# Side-chain replacements in a minibinder against arsenate reductase

The target was arsenate reductase from the Rhizobium/Agrobacterium group.

Target sequence: MRELKLDPTSADQELKDALSAALLPTDDIDDPGRSYFRLRNAENKVIGYSGTEMWPNNAVLLRSMVILPAFRSRGYGRRLTEMTIARTPPASDIYLVTTTAASFFQSMGFTEVSRDQVPHAILSSRQMSGLCPVSATIMKRNRPAT

Starting binder sequence: SNSERDMYAKAYRDKDGNLIRLEIYDKETDELLFNGDLENYSQEAAEEIFAKAKELAEKGLEDEIFDILMSLFFN

Modelled complex:
């Protein structure tokens, strides 16, 4: 039985408000290569949002991910992440940056990579160039061949 | 969601007692499962985030902790 659906959405005010309330950046929301998604439950209530940045050579950066306060602490974050990954092209390498421990993301197929292993375009992105503390961990998920 | 995964939380504070970071560990293995910088939050908000994460850790609710900490990493 399907309880959740993830649908493309525009960078509208509803998305901007949700990101701002979570203290997430909105200044680059309209930059090229951005895709945004809205997660809804079976009653069509919005649970959260996610985003991807598309970069050359099939590289994708996950970002702009938020679970709305009313739906937190129910495990929707894992579902949102997995469903967003499923929306990326099959041949994509998927990156994220976290200060959270790597073991949680490893369960979703991510491994830690050094900055030398990250495409320069991603390292130069507005998110990475403005917010790259030494403590941040960069993680990558390879799409296995099928 | 009843879970048998035991976890514990640690708070890190600066010299003035301000909560600046949290960590969540697997109690059996001492593996670091989550951490989050709290420097950009008011002390009131940081303490509330830590208290919620600690409660969930004691209940073994790993995915629920992730929901709370999702916005604390570069996102």
């Amino acid at each position: 039985m399907r309880e959740l659906k993830l649908d493309p959405t525009s960078a509208d005010q509803e998305l901007k408000d949700a990101l701002s309330a979570a203290l997430l950046p909105t200044d680059d929301i309209d930059d090229p290569g951005r895709s945004y998604f809205r997660l809804r439950n079976a009653e069509n209530k919005v649970i959260g949002y996610s985003g991807t940045e598309m970069w050359p050579n099939n590289a994708v950066l996950l970002r702009s991910m938020v679970i709305l306060p009313a739906f937190r602490s129910r495990g929707y974050g894992r579902r949102l992440t997995e469903m967003t990954i499923a929306r990326t092209p099959p041949a994509s390498d998927i990156y994220l940056v976290t200060t959270t421990a790597a073991s949680f993301f490893q369960s979703m197929g991510f491994t830690e990579v050094s900055r030398d292993q990250v495409p320069h375009a991603i390292l130069s992105s507005r998110q990475m160039s403005g917010l790259c503390p030494v403590s941040a961990t960069i993680m990558k998920r390879n799409r296995p061949a099928t | 969601s009843n879970s048998e995964r035991d976890m514990y939380a640690k708070a890190y504070r600066d010299k003035d007692g301000n909560l600046i970071r949290l960590e969540i560990y697997d109690k059996e293995t001492d593996e670091l499962l989550f951490n989050g910088d709290l420097e950009n939050y008011s002390q009131e908000a940081a303490e509330e985030i830590f208290a919620k994460a600690k409660e969930l850790a004691e209940k073994g609710l790993e995915d629920e902790i992730f929901d709370i900490l999702m916005s604390l990493f570069f996102n």

All structures and effects on binding described here came from computational prediction, not from laboratory measurement.

## L69→F and F74→V

Introduced into the starting design, L69→F and F74→V boosted predicted binding. In the binder's second helix, L69 had made no lasting contact, whereas the larger F69 packed against target T100. In the following loop, V74 only grazed target V97, on which F74 had rested. The binder also gained hydrogen bonds to target T100 and S103. The gain could not be assigned to either replacement alone, and both entered the running best.

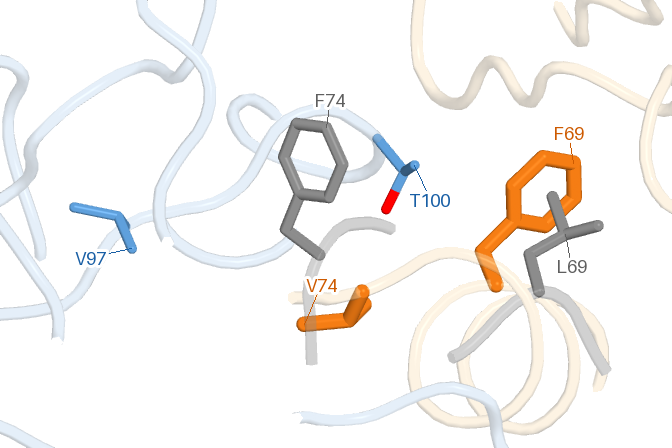
F74→V and L69→F near target V97 and T100, with old side chains gray, new ones orange and target residues blue. Each close-up shows one of several predicted models, with close polar atoms joined by dashes; the text counts only contacts that most of the models share.

## N35→Q and F73→Q

One would have expected the variant with N35→Q and F73→Q to bind more tightly than the running best. On the binder's third strand, Q35 kept the main-chain hydrogen bond to target T100 and added packing there, but gave up a bond to T99. Loop residue Q73 exchanged phenylalanine's contacts with target T99 and T100 for hydrogen bonds to T98 and the V97 backbone. An amide, able to donate and accept hydrogen bonds, plausibly suited this polar stretch. Both replacements were carried forward.

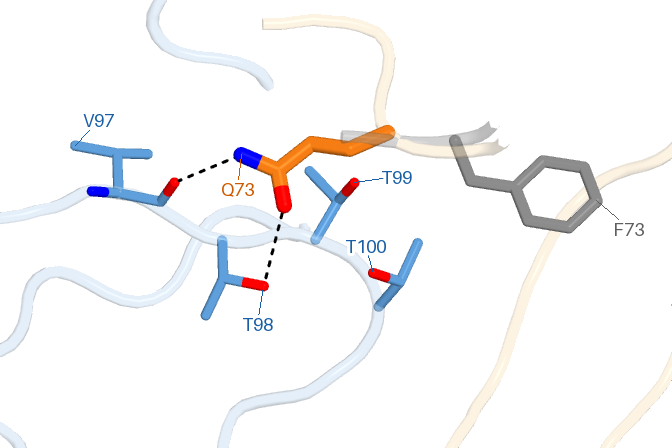
F73→Q beside target V97, T98, T99 and T100.

## D67→E and F69→L

Bearing D67→E and F69→L, the binder was predicted to bind far less strongly, and no reliable complex emerged. Binder D67, in the second helix, had hydrogen-bonded to the target backbone from S73 to G77. Such a loop can cradle a carboxylate with its NH groups, and glutamate's extra carbon may have spoiled the fit. The ring that had packed on target T100 was also gone, so the cause remained ambiguous. The pair was discarded.

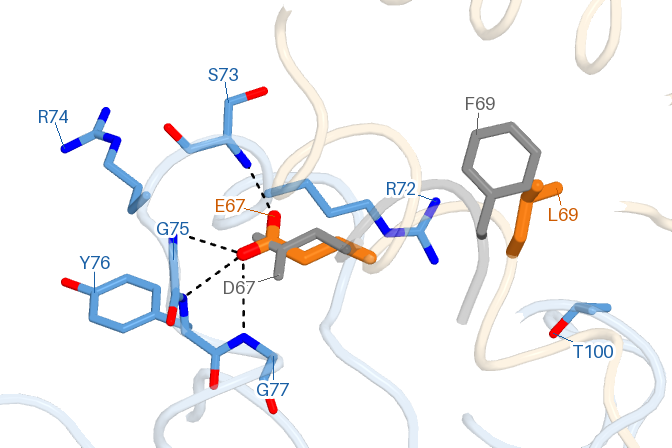
D67→E and F69→L with target R72 to G77 and T100.

## E62→L and S71→N

Swapped into the running best, E62→L and S71→N severely impaired predicted binding and were rejected. Both sat in the binder's second helix, where E62 had lain against target F104 and S71 against target R72. Lost charge or added bulk might have been responsible, but the variant could not be placed on the target with enough certainty to tell.

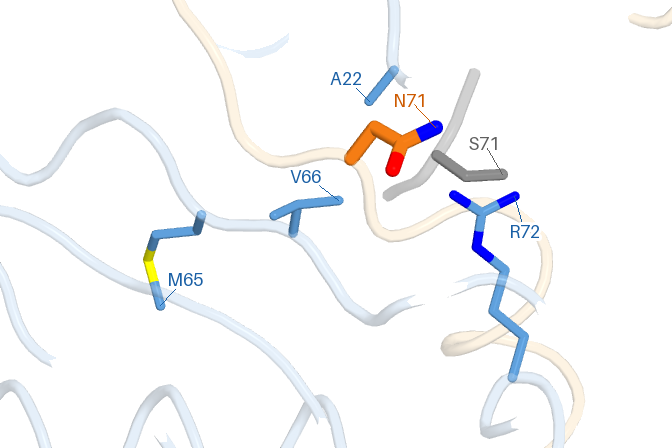
S71→N among target A22, M65, V66 and R72.

## K52→E

The K52→E variant was expected to bind about as tightly as the running best. In the binder's first helix, lysine had only brushed target S73, while glutamate hydrogen-bonded to it. A peripheral bond may gain little over bonding to water, and K52 stayed.

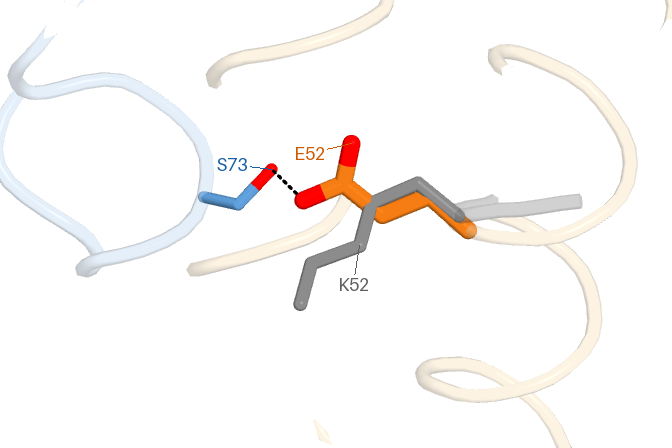
K52→E next to target S73.

## E31→L and F69→I

With E31→L and F69→I, the binder had weaker modelled binding. Leucine at binder loop position 31 could not reproduce glutamate's hydrogen bond to target S103. I69 still packed on target T100 but lacked the backbone hydrogen bond seen with F69. Either loss might have outweighed the bonds gained by binder L32 and Q35. Neither replacement was kept.

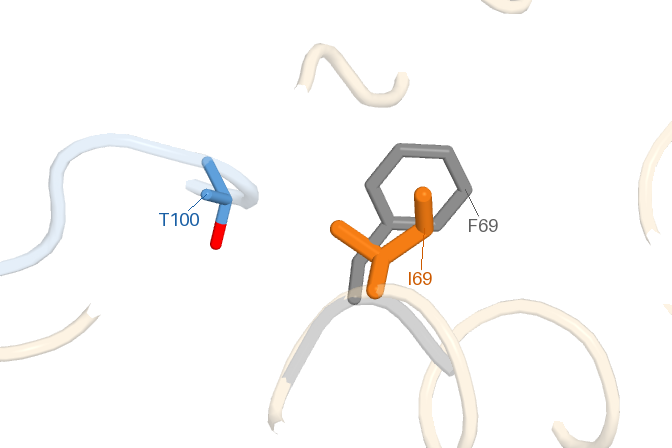
F69→I against target T100.

## L32→N and D67→Y

Placed in the running best, L32→N and D67→Y sharply reduced predicted binding and left no credible docked structure. Binder loop residue L32 had scarcely reached target S103, whereas D67 had been held by the target's S73 to G77 backbone. Substituting a bulky, neutral ring for that carboxylate was the likelier cause. The running best stood.

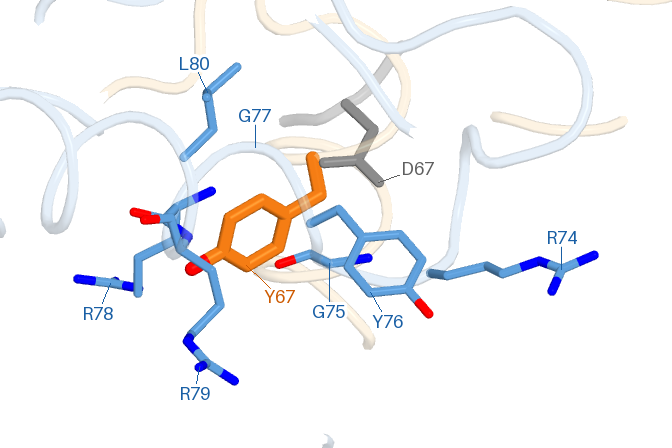
D67→Y, overlaid on the earlier design's pose, with target R74 to L80.

## Q73→R and V74→F

One would have expected the variant with Q73→R and V74→F to bind about as tightly as the running best. In the binder's terminal loop, R73 abandoned the hydrogen bonds to target V97 and T98 and lay against target L23. F74 reached target L131, C132 and P133. The new packing may have offset the lost bonds, but the pair was not adopted.

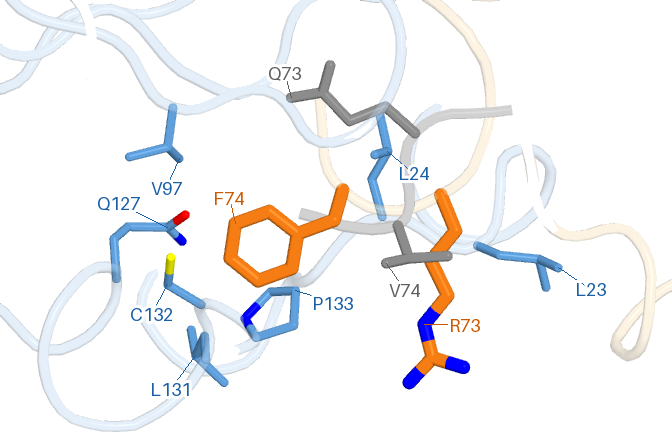
Q73→R and V74→F amid target L23, V97, L131, C132 and P133.

## F66→Y

Bearing F66→Y, the binder was predicted to bind less strongly. Both rings, projecting from the second helix, packed against target G77, R78, A101, F104 and F105, so the contacts alone did not explain the decline. The added hydroxyl was probably costly to bury in this largely nonpolar pocket. F66 was retained.

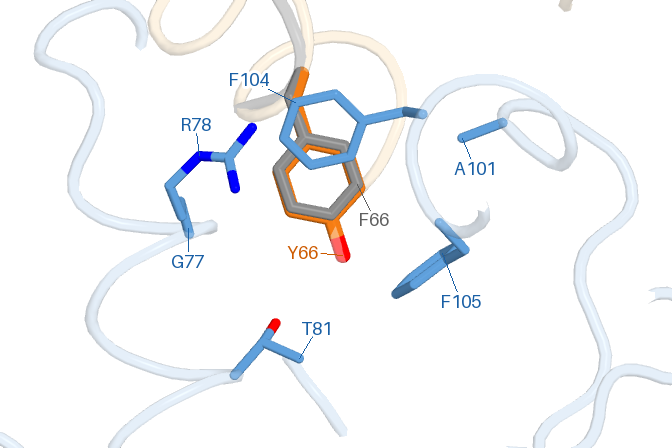
F66→Y surrounded by target G77, R78, T81, A101, F104 and F105.

## D67→Y and N75→G

Swapped into the running best, D67→Y and N75→G greatly impaired computed binding, with no dependable arrangement of the two chains. Glycine removed the binder's terminal side chain, which had rested on target L131. Tyrosine at 67 had now accompanied a collapse with different partner replacements, which pointed to the loss of aspartate's fit in the target loop. The variant was dropped.

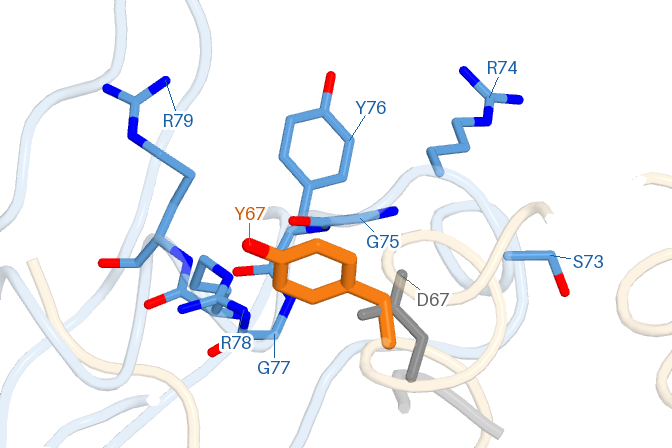
D67→Y, superposed on the earlier design's pose, with target S73 to R79.

## E64→L and Q73→L

The variant with E64→L and Q73→L was expected to bind more weakly than the running best. L64, in the binder's second helix, preserved the packing on target S73 and R74 but offered no negative charge beside that arginine. Binder L73 lost the hydrogen bonds to target V97 and T98 and, unlike arginine earlier, found no steady alternative. Either could have contributed, and neither was kept.

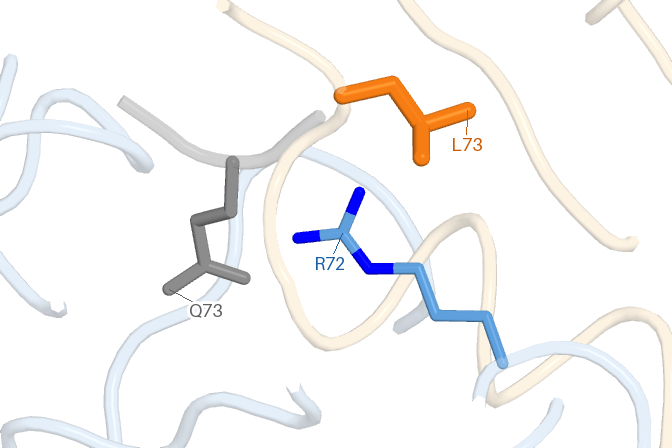
Q73→L near target R72, with the old binder laid onto the new pose.

## L56→Q and V74→T

Carrying L56→Q and V74→T, the binder had essentially unchanged predicted affinity. Q56, in the first helix, loosened leucine's contact with target S73. Binder T74, similar in shape to valine, still skimmed target L23, L24 and P25. These marginal sites apparently tolerated polar groups, and the running best remained.

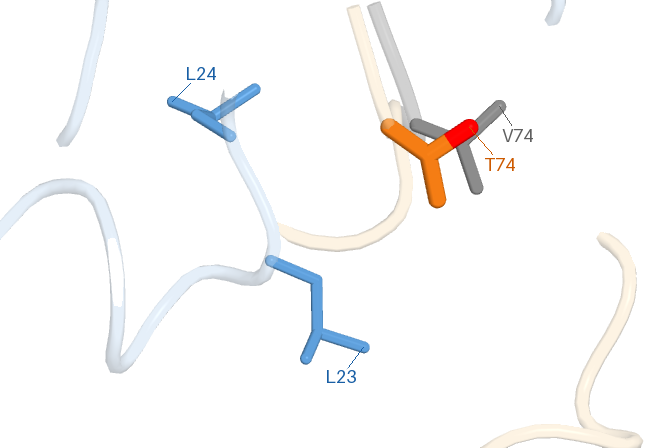
V74→T beside target L23 and L24.

## Y41→R

Introduced into the running best, Y41→R boosted predicted binding. Tyrosine in this binder loop had made no persistent contact, and arginine only just reached target L23, which hardly explained the gain. The effect may have been indirect: binder Q73 moved a hydrogen bond from target T98 to T99 and also bonded to the T99 backbone, while binder V74 settled against T99. This variant became the running best.

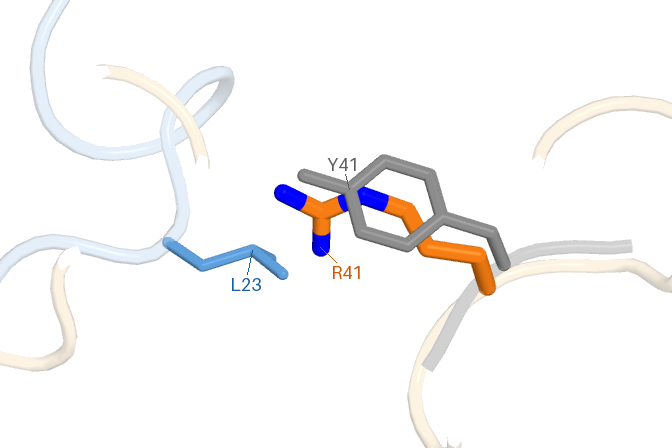
Y41→R near target L23.

## L32→M and D67→K

One would have expected the variant with L32→M and D67→K to bind far more weakly than the running best. No trustworthy complex was obtained. Methionine was a mild change at a binder position barely in reach of target S103. Lysine, however, offered a long, positive side chain to a target loop that appeared to favor a compact anion. Both were rejected.

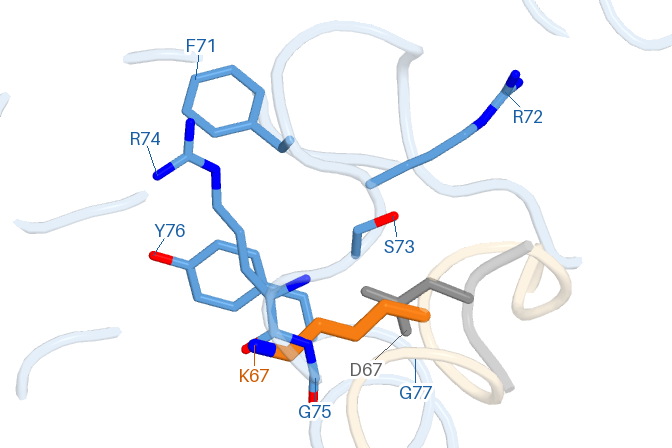
D67→K, laid onto the earlier design's pose, with target F71 to G77.

## D63→E and F69→G

Bearing D63→E and F69→G, the binder was predicted to bind much less strongly. In its second helix, E63 preserved the salt bridge to target R78 but no longer touched target F104. G69 kept the backbone hydrogen bond to target T100 but had no side chain to pack there, and glycine may also have destabilized the helix. Their shares in the loss were unresolved, and the pair was set aside.

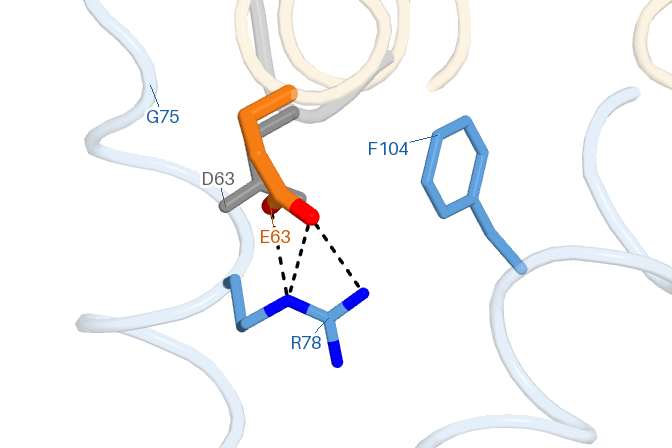
D63→E with target G75, R78 and F104.

## F34→L and S71→P

Swapped into the running best, F34→L and S71→P badly impaired modelled binding. L34, on the binder's third strand, still packed against target A101 and F104. Binder position 71 shifted from target R72 to A22 and L24, and binder F69 lost its hydrogen bond to target T100. Proline lacks a backbone NH and may have distorted the helix, though the smaller side chain at 34 could also have mattered. Neither was retained.

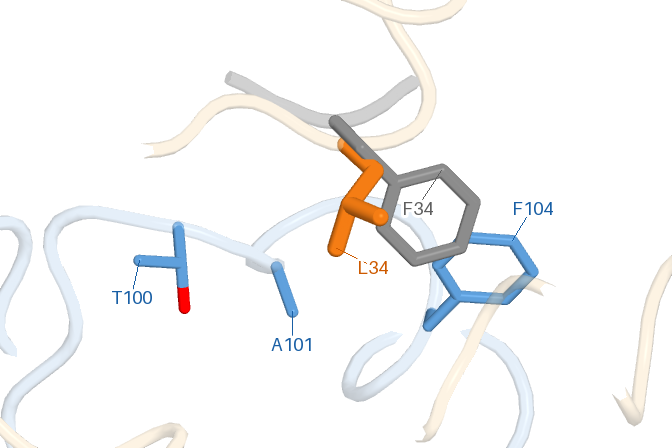
F34→L against target T100, A101 and F104.

## L32→S

The L32→S variant was expected to bind about as tightly as the running best and was not adopted. Serine, like leucine, made only glancing contact with target S103, although binder Q35 and V74 lost some packing. This tolerance supported the inference that position 67 had driven the earlier collapses involving position 32.

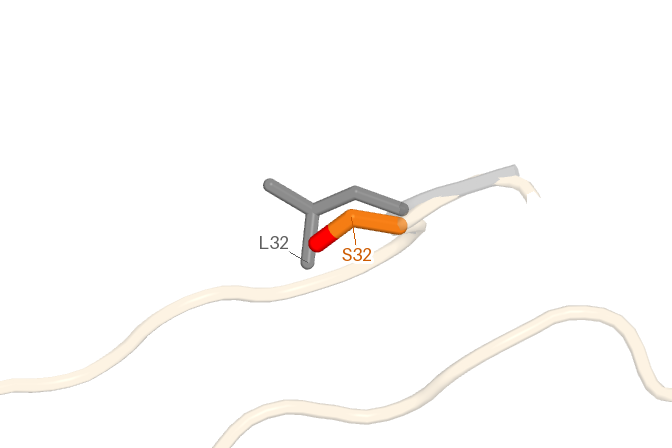
L32→S, with no target residue close enough to be drawn.

## Q35→L and L56→Q

With Q35→L and L56→Q, the binder was predicted to bind less strongly. Binder L35 kept both the main-chain bond and the packing with target T100, and binder Q56 still grazed target S73. Nearby, binder Q73 gained hydrogen bonds while V74 lost its packing on target T99, so the contacts gave no clear explanation. L56→Q had appeared in a neutral pair, which cast suspicion on L35 without isolating it. The running best was unchanged.

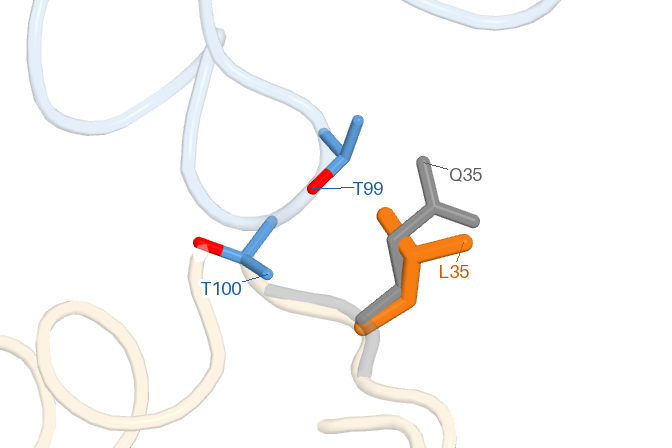
Q35→L beside target T99 and T100.

## N75→Q

Placed in the running best, N75→Q did not appreciably alter predicted binding. The longer terminal side chain stayed on target P25, left L131 for L24, and hydrogen-bonded to Q127. This looked like an even exchange at a mobile chain end, and N75 was kept.

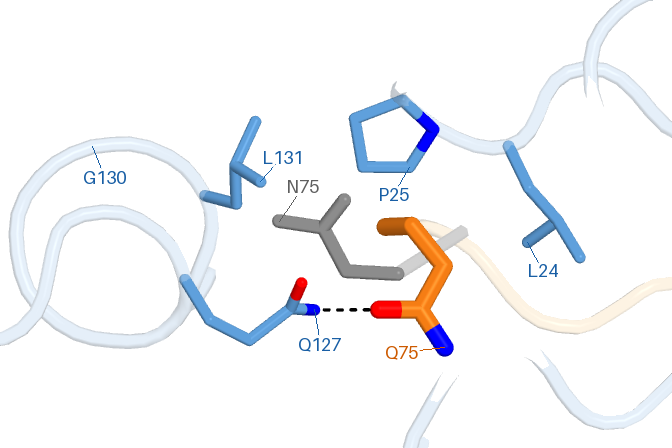
N75→Q among target L24, P25, Q127, G130 and L131.

## The final design

The best design overall combined N35→Q, Y41→R, L69→F, F73→Q and F74→V. It had a confidently modelled interface and was predicted to bind far better than the starting design.

Final binder sequence: SNSERDMYAKAYRDKDGNLIRLEIYDKETDELLFQGDLENRSQEAAEEIFAKAKELAEKGLEDEIFDIFMSLQVN

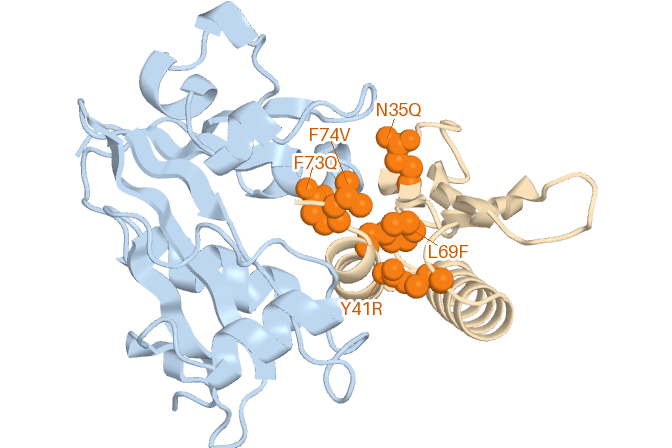
The final complex, with the target pale blue, the binder pale orange and the side chains that differ from the start as orange spheres.

## What the predictions favored

The binder's second helix carried most of the interface. The predictions favored aspartate at binder position 67, hydrogen-bonded to the target's S73 to G77 backbone. Every variant with glutamate, tyrosine or lysine there lost its confident fit, although each also carried another replacement. They favored phenylalanine over tyrosine at 66, in the pocket beside target F104 and F105, and phenylalanine at 69, against target T100. Variants with smaller residues at 69 fared worse, though none isolated that change.

Around this core, the best model placed binder D63 in a salt bridge with target R78, M70 against target M65 and I67, and F34 against target A101 and F104. Glutamines at binder positions 35 and 73 lined the target's V97 to T100 stretch, and arginine was preferred to tyrosine at 41 for unclear reasons. Binder positions 32, 52, 74 and 75 tolerated the alternatives seen in neutral variants, and a new hydrogen bond at 52 or 75 brought no predicted gain.

The predictions argued against replacing binder D67 or adding a hydroxyl at 66. More tentatively, they disfavored glycine or proline within the contact helix, a larger residue at 71, and leucine in place of the polar residues at 31, 35, 62, 64 and 73.